Designing a minibinder against a DUF6881 domain-containing protein

The target is a DUF6881 domain-containing protein from Actinomycetes.

Target sequence: MRYVKVAWIHDFSNEPVLYFSELDEGGYETRRVQIYRDGRAEWADEDFETGAVGLAEIPFPPVEEISIRGEFAAEEIGSEEFGRAWSEARSSS

Starting binder: GRYRFRQLIERILEGLKEDDPELYRLKNLGQAGDEQFEELVEEARRRGVPYRVIEREDRKIIIVESENYEVEATFYGNLVLIVAREKER

The two are predicted to dock like this:
Amino acid sequence: MRYVKVAWIHDFSNEPVLYFSELDEGGYETRRVQIYRDGRAEWADEDFETGAVGLAEIPFPPVEEISIRGEFAAEEIGSEEFGRAWSEARSSS
Amino acid sequence: GRYRFRQLIERILEGLKEDDPELYRLKNLGQAGDEQFEELVEEARRRGVPYRVIEREDRKIIIVESENYEVEATFYGNLVLIVAREKER
Repeated sequence: MRYVKVAWIHDFSNEPVLYFSELDEGGYETRRVQIYRDGRAEWADEDFETGAVGLAEIPFPPVEEISIRGEFAAEEIGSEEFGRAWSEARSSS
Repeated sequence: GRYRFRQLIERILEGLKEDDPELYRLKNLGQAGDEQFEELVEEARRRGVPYRVIEREDRKIIIVESENYEVEATFYGNLVLIVAREKER
């Protein structure tokens, strides 16, 4: 499993600003946390989804390709950082 | 679901044609380039799904619509951000 954090910089009031993704070997999401500008979090896994969140349906791009765009800041993270985001999202839902 | 890009196009356009409320969950950041952009435009045109294209120096945007939903796909050359949202009334 790989873990990725993506910040999406935009002016929408109702779209997520931060994503945490768990990816399998093929680059498909198996878990996701998305966080909104007001700090609200939503989560999804392969069996269950909350709010307006679902798992990505096509392979995730390489982190390096995401980060060269000015509105994205992407990095690979450890399972511990993903695990904290996941636990916080599940406890707040 | 796991899809190839062609299958995702079909899901998007079929969902829009049926005004499917599950579309609002569609948020993808994925690998896609100019060929996939052209494929989405051509399929929207072929199916008669309302769409508009905005081209900028560093990206191409296609917005496809139904009565209650829109799907905005932004192509940055080798990646796409696809966001569906409920339309404002």

All structures and binding effects here come from computation rather than measurement.

The first variant, Q31P in the binder's first strand, ranks about the same as the start, which remains the parent. Gln31 makes a backbone hydrogen bond with target Pro59 and rests against Pro61 and Pro62. Proline gives up that bond and, in a shifted pose, meets target Ala56, Ile58, Pro59 and Phe60, which may compensate.

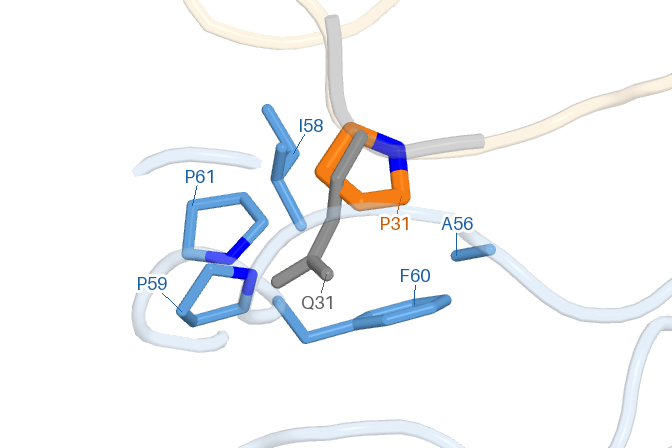
Q31P by target Ala56 and Ile58 through Pro61, with the old binder overlaid on the new pose (old side chain gray, new orange, target blue). Here and below, any dashes link polar atoms that lie close in one sampled model; the text follows the consensus of the predictions, so the two can differ.

N28Q, in the same strand, is computed to be favorable and is kept. Asn28 touches target Ala56 and Ile58 and hydrogen-bonds to the Glu57 backbone. Glutamine retains that bond and adds others to the Ile58 backbone and Glu57 side chain, probably because its amide reaches farther.

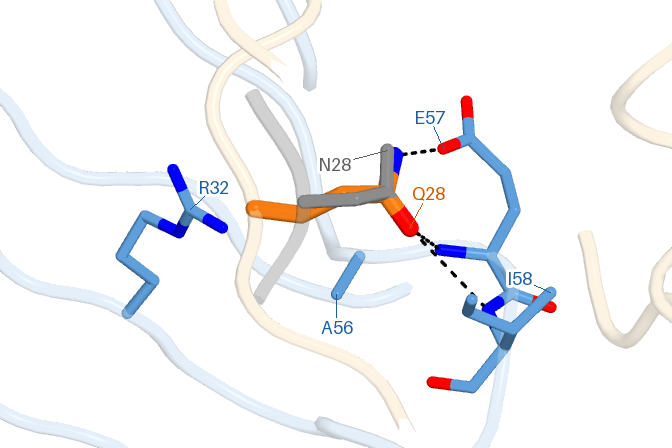
N28Q beside target Ala56, Glu57 and Ile58.

K27R with L29M, also in the first strand, ranks far worse. Arg27 preserves lysine's salt bridge to target Glu15, and Met29 meets target Pro61, Ile66 and Phe72 as leucine does. Binder Tyr24 and Arg25 lose hydrogen bonds to the target backbone, but contacts at the replaced positions do not explain the drop.

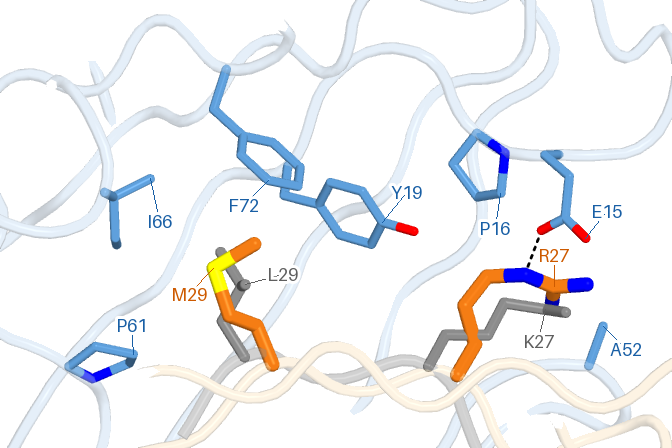
K27R and L29M with target Glu15, Tyr19, Pro61 and Phe72.

With Q31I, the binder is much less likely to bind, by the model. No reliable pose emerges to compare with glutamine's fit along target Pro59, Pro61 and Pro62. A branched, nonpolar side chain may sit poorly against this loop.

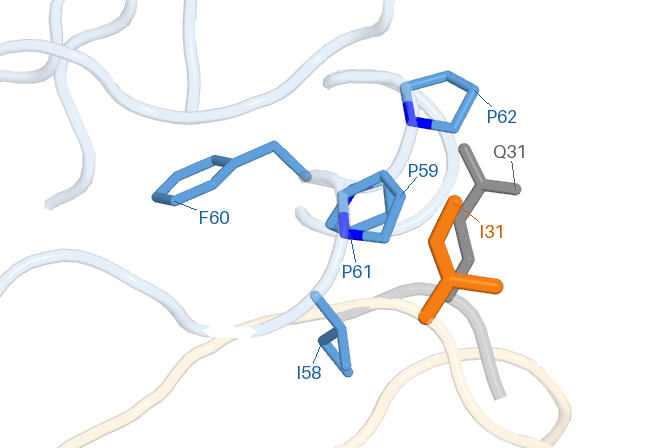
Q31I along target Ile58 through Pro62.

Pairing Q28H with the loop replacement N78M is expected to reduce affinity sharply, and the binder cannot be placed with confidence. Asn78 only grazes target Glu65, whereas Gln28 hydrogen-bonds to target Glu57 and Ile58. Losing the glutamine is thus the likelier cause, though neither replacement is tested alone.

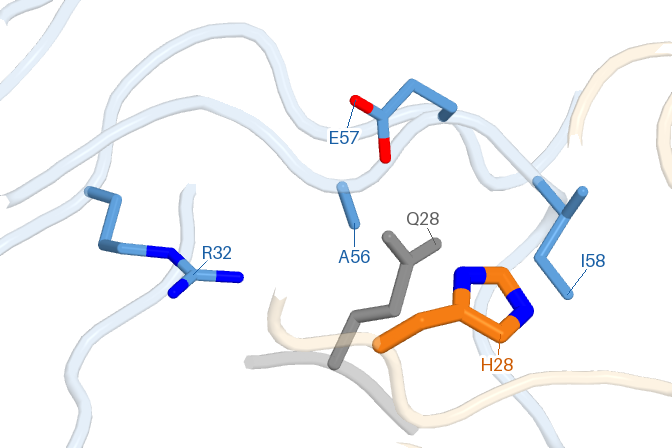
Q28H, overlaid on the parent's pose, near target Ala56, Glu57 and Ile58.

E22D and Y24F, in the binder's second helix, leave the ranking essentially unchanged and are not kept. Either acid at position 22 only brushes target Gly51. Phe24 still rests on target Ala52 but loses tyrosine's hydrogen bond to the Asn14 backbone, suggesting that this bond adds little.

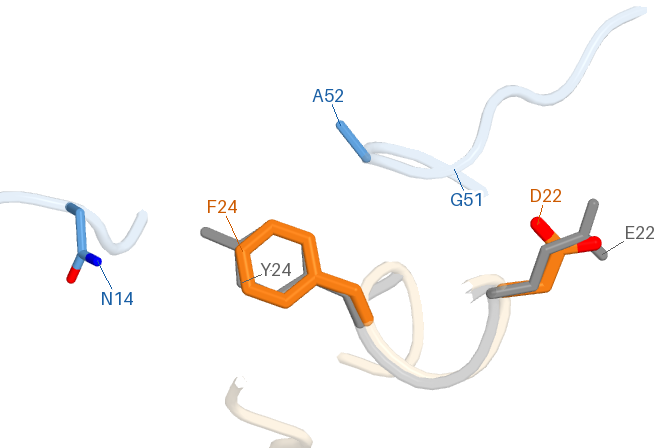
E22D and Y24F near target Asn14, Gly51 and Ala52.

Q31L is computed to be strongly unfavorable. Like isoleucine, leucine yields no dependable pose where glutamine lies along the target's Pro59 loop. Moving the branch farther from the backbone apparently does not help.

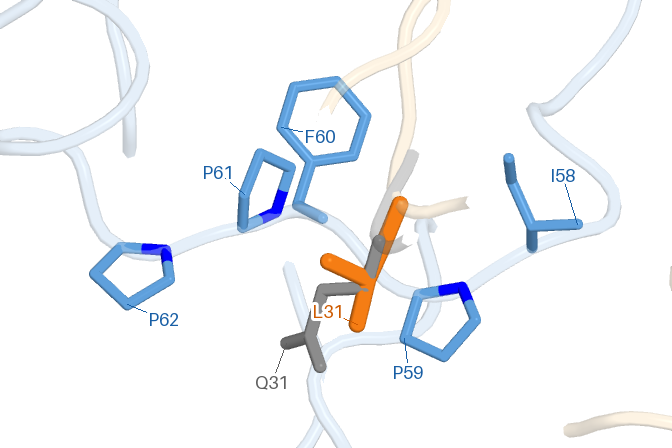
Q31L beside target Pro59, Phe60 and Pro61.

A variant combining L26F in a loop with L79F and L81H in the fifth strand ranks better and becomes the parent. Leu79 touches target Pro61 and Glu65, while the larger Phe79 also reaches Ile66, Arg69 and Phe72. His81 keeps leucine's contacts with target Trp8 and Phe72 and adds a hydrogen bond to Tyr19. Binder position 26 hardly meets the target either way. Fuller coverage of this largely hydrophobic patch plausibly helps, but the credit belongs to the set.

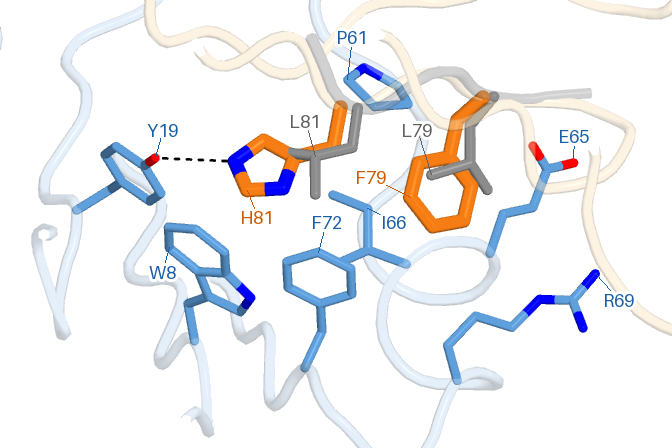
L79F and L81H against target Trp8, Tyr19, Pro61, Ile66 and Phe72.

L29I plus G30A, in the first strand, makes binding far less likely, by the model, and leaves the pose unresolved. Leu29 nestles among target Val6, Phe60, Pro61 and Phe72, while Gly30 skims Ile58, Pro59 and Pro61. Branching near the backbone or an added methyl could crowd this close approach.

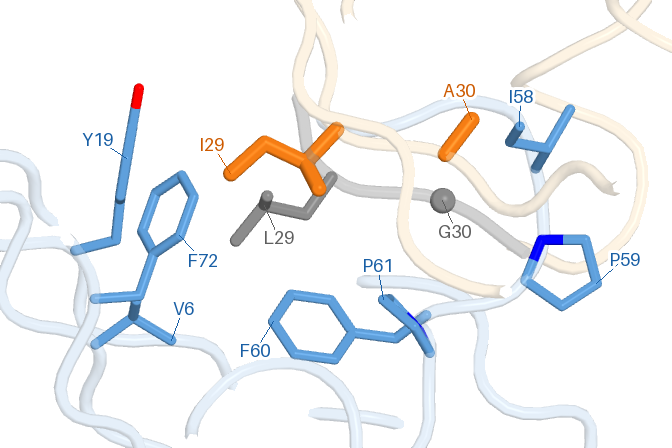
L29I and G30A, overlaid on the parent's pose, with target Val6, Pro59, Pro61 and Phe72.

R25K in the second helix and R85M in the fifth strand are together expected to enhance affinity, and both carry forward. Lys25 holds arginine's salt bridge to target Glu49 and backbone bond with Gly51, but drops the bridge to Glu57. Met85 trades a salt bridge with target Glu15 for packing against Phe12 and Glu15. These exchanges do not reveal which replacement helps.

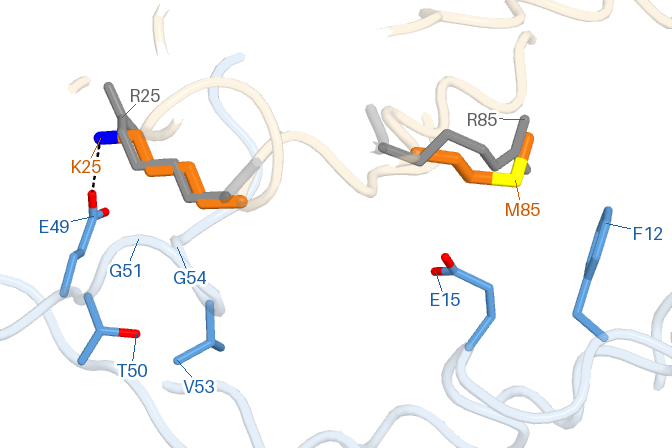
R25K and R85M with target Phe12, Glu15, Glu49 and Gly51.

Combining Q31P with M85R ranks far worse. Proline again shifts the pose, giving up Gln31's hydrogen bonds to target Pro59 and Phe60. Arg85 finds no stable partner in place of methionine's packing, and binder Arg11 loses its salt bridge to target Glu57. The shift may cost more in this parent, though the two replacements are not separated.

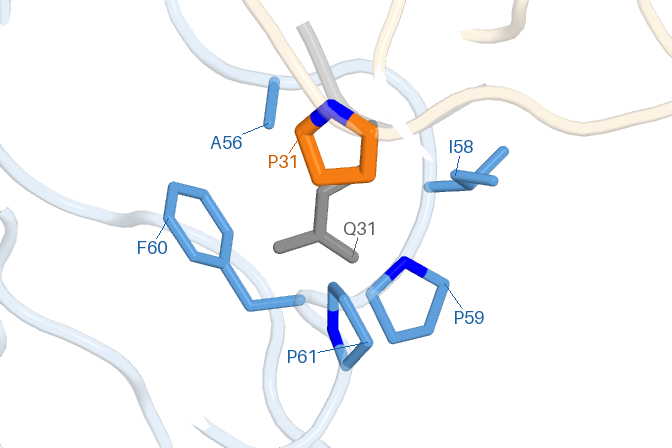
Q31P, with the old binder overlaid on the new pose, by target Ala56 and Ile58 through Pro61.

Y3M in the opening loop, together with L29Y and F79Y, is computed to be unfavorable. Met3 keeps tyrosine's contacts with target Glu57, Tyr29 adds target Tyr19, and Tyr79 loses target Ile68. With so little changed, the cost may lie in bringing hydroxyls into the hydrophobic patch around target Ile66 and Phe72.

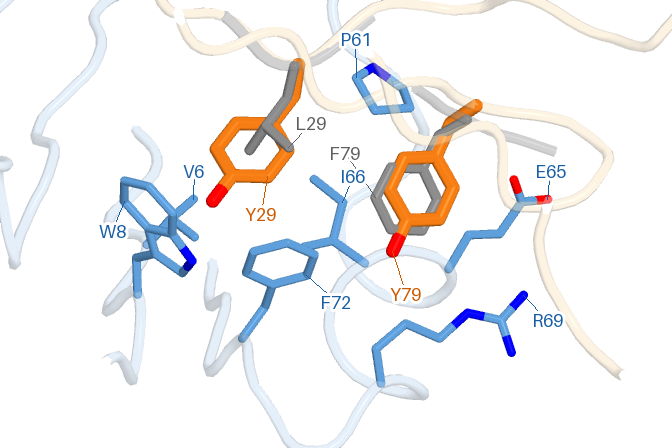
L29Y and F79Y among target Val6, Pro61, Ile66 and Phe72.

For Q31F with R59G, the model expects a large reduction in affinity and finds no convincing pose. The pair removes the glutamine beside target Pro59 and a third-strand salt bridge to target Glu71. Phenylalanine may fit as poorly as isoleucine and leucine seem to, and glycine could loosen its strand.

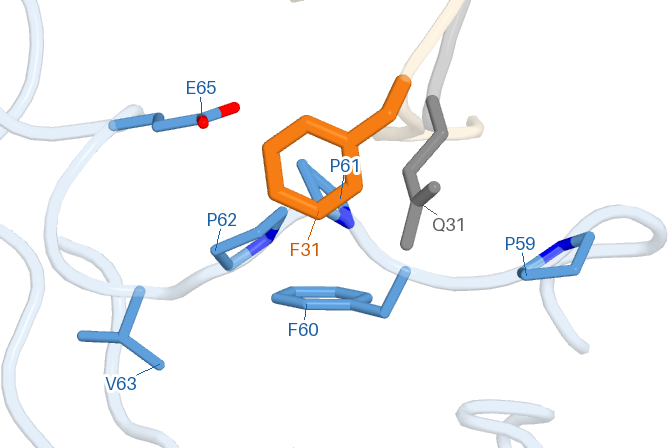
Q31F, overlaid on the parent's pose, along target Pro59 through Val63.

R4M in the opening loop with R59L ranks about level, so the parent stays. Either residue at binder position 4 scarcely reaches target Ile58. Leu59 forfeits the salt bridge to target Glu71, which therefore looks dispensable and points to Q31F as the likelier problem in the preceding variant.

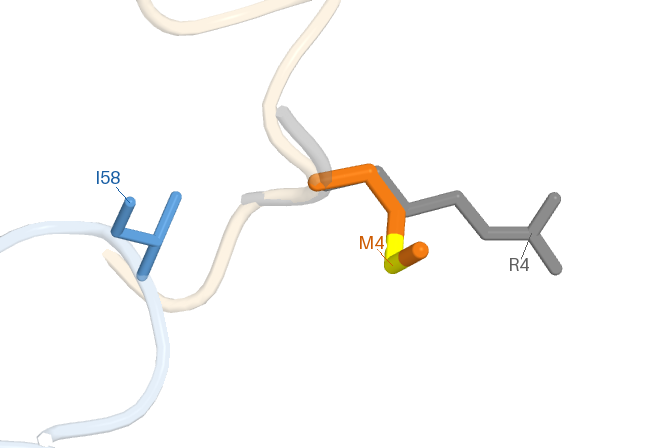
R4M near target Ile58.

Y24A with Q28F is much less likely to bind, by the model, and has no trustworthy pose. In the parent, Tyr24 hydrogen-bonds to target Asn14 and Glu15, and Gln28 to the target's Glu57 backbone. A phenyl ring cannot replace glutamine's bond and may be too bulky there.

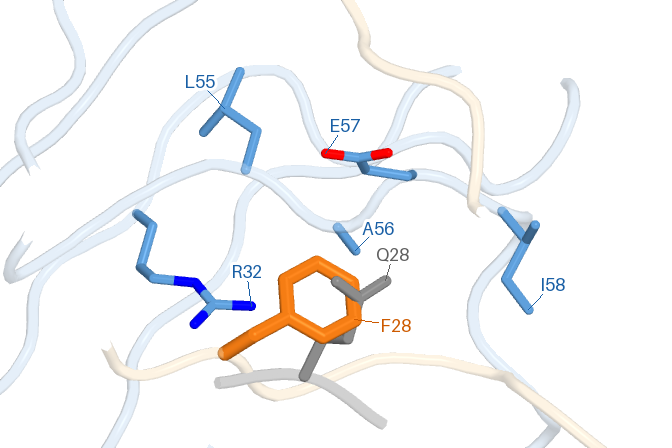
Q28F beside target Arg32, Ala56, Glu57 and Ile58.

Y24A with M85R ranks better, and both are kept. Ala24 sheds tyrosine's hydrogen bonds and only grazes target Gly51 and Ala52. Arg85 restores the salt bridge to target Glu15 while still touching Phe12, and binder His81 regains its bond to target Tyr19. Removing tyrosine may free Glu15 for arginine. The result also suggests that Q28F and Q31P drive the losses in the earlier pairings.

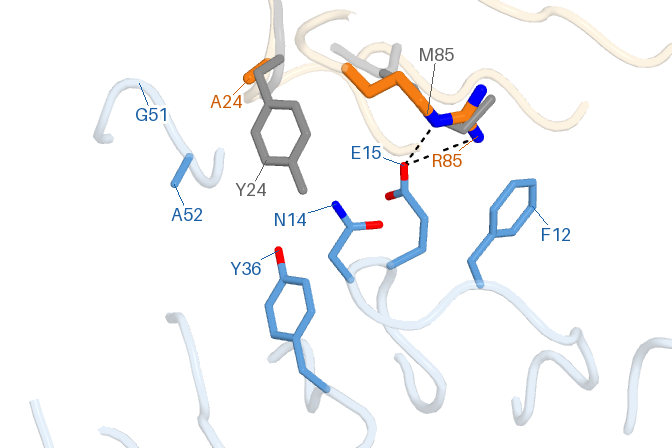
Y24A and M85R with target Phe12, Asn14, Glu15 and Ala52.

This last variant is the best overall. It carries Y24A, R25K, L26F, N28Q, L79F and L81H, ranks far better than the start, and has a confidently predicted interface.

Final binder: GRYRFRQLIERILEGLKEDDPELAKFKQLGQAGDEQFEELVEEARRRGVPYRVIEREDRKIIIVESENYEVEATFYGNFVHIVAREKER

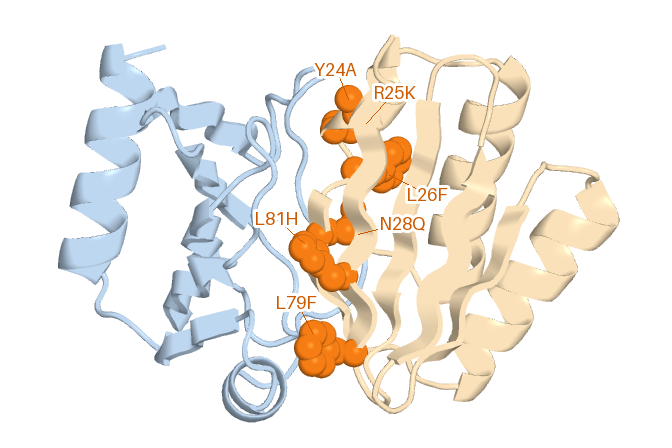
The final complex, with the target pale blue, the binder pale orange and side chains that differ from the start as orange spheres.

The predictions favor a binder whose first strand closely follows the target loop from Ala56 to Pro62. That means glutamine at binder positions 28 and 31 to hydrogen-bond with the target backbone, leucine at 29 against the hydrophobic patch, and glycine at 30. On the fifth strand, they favor Phe79 and His81 together, covering target Trp8, Ile66 and Phe72. Around this core, binder Arg2, Arg11, Lys25, Lys27 and Arg85 pair with target acids, with Arg85 favored alongside a small residue at 24.

The clearest thing to avoid, by the model, is a bulky hydrophobic side chain at binder position 31. Rings at 28, replacements at 29 or 30, and tyrosine at 79 also look unfavorable, although that evidence comes only from combined replacements.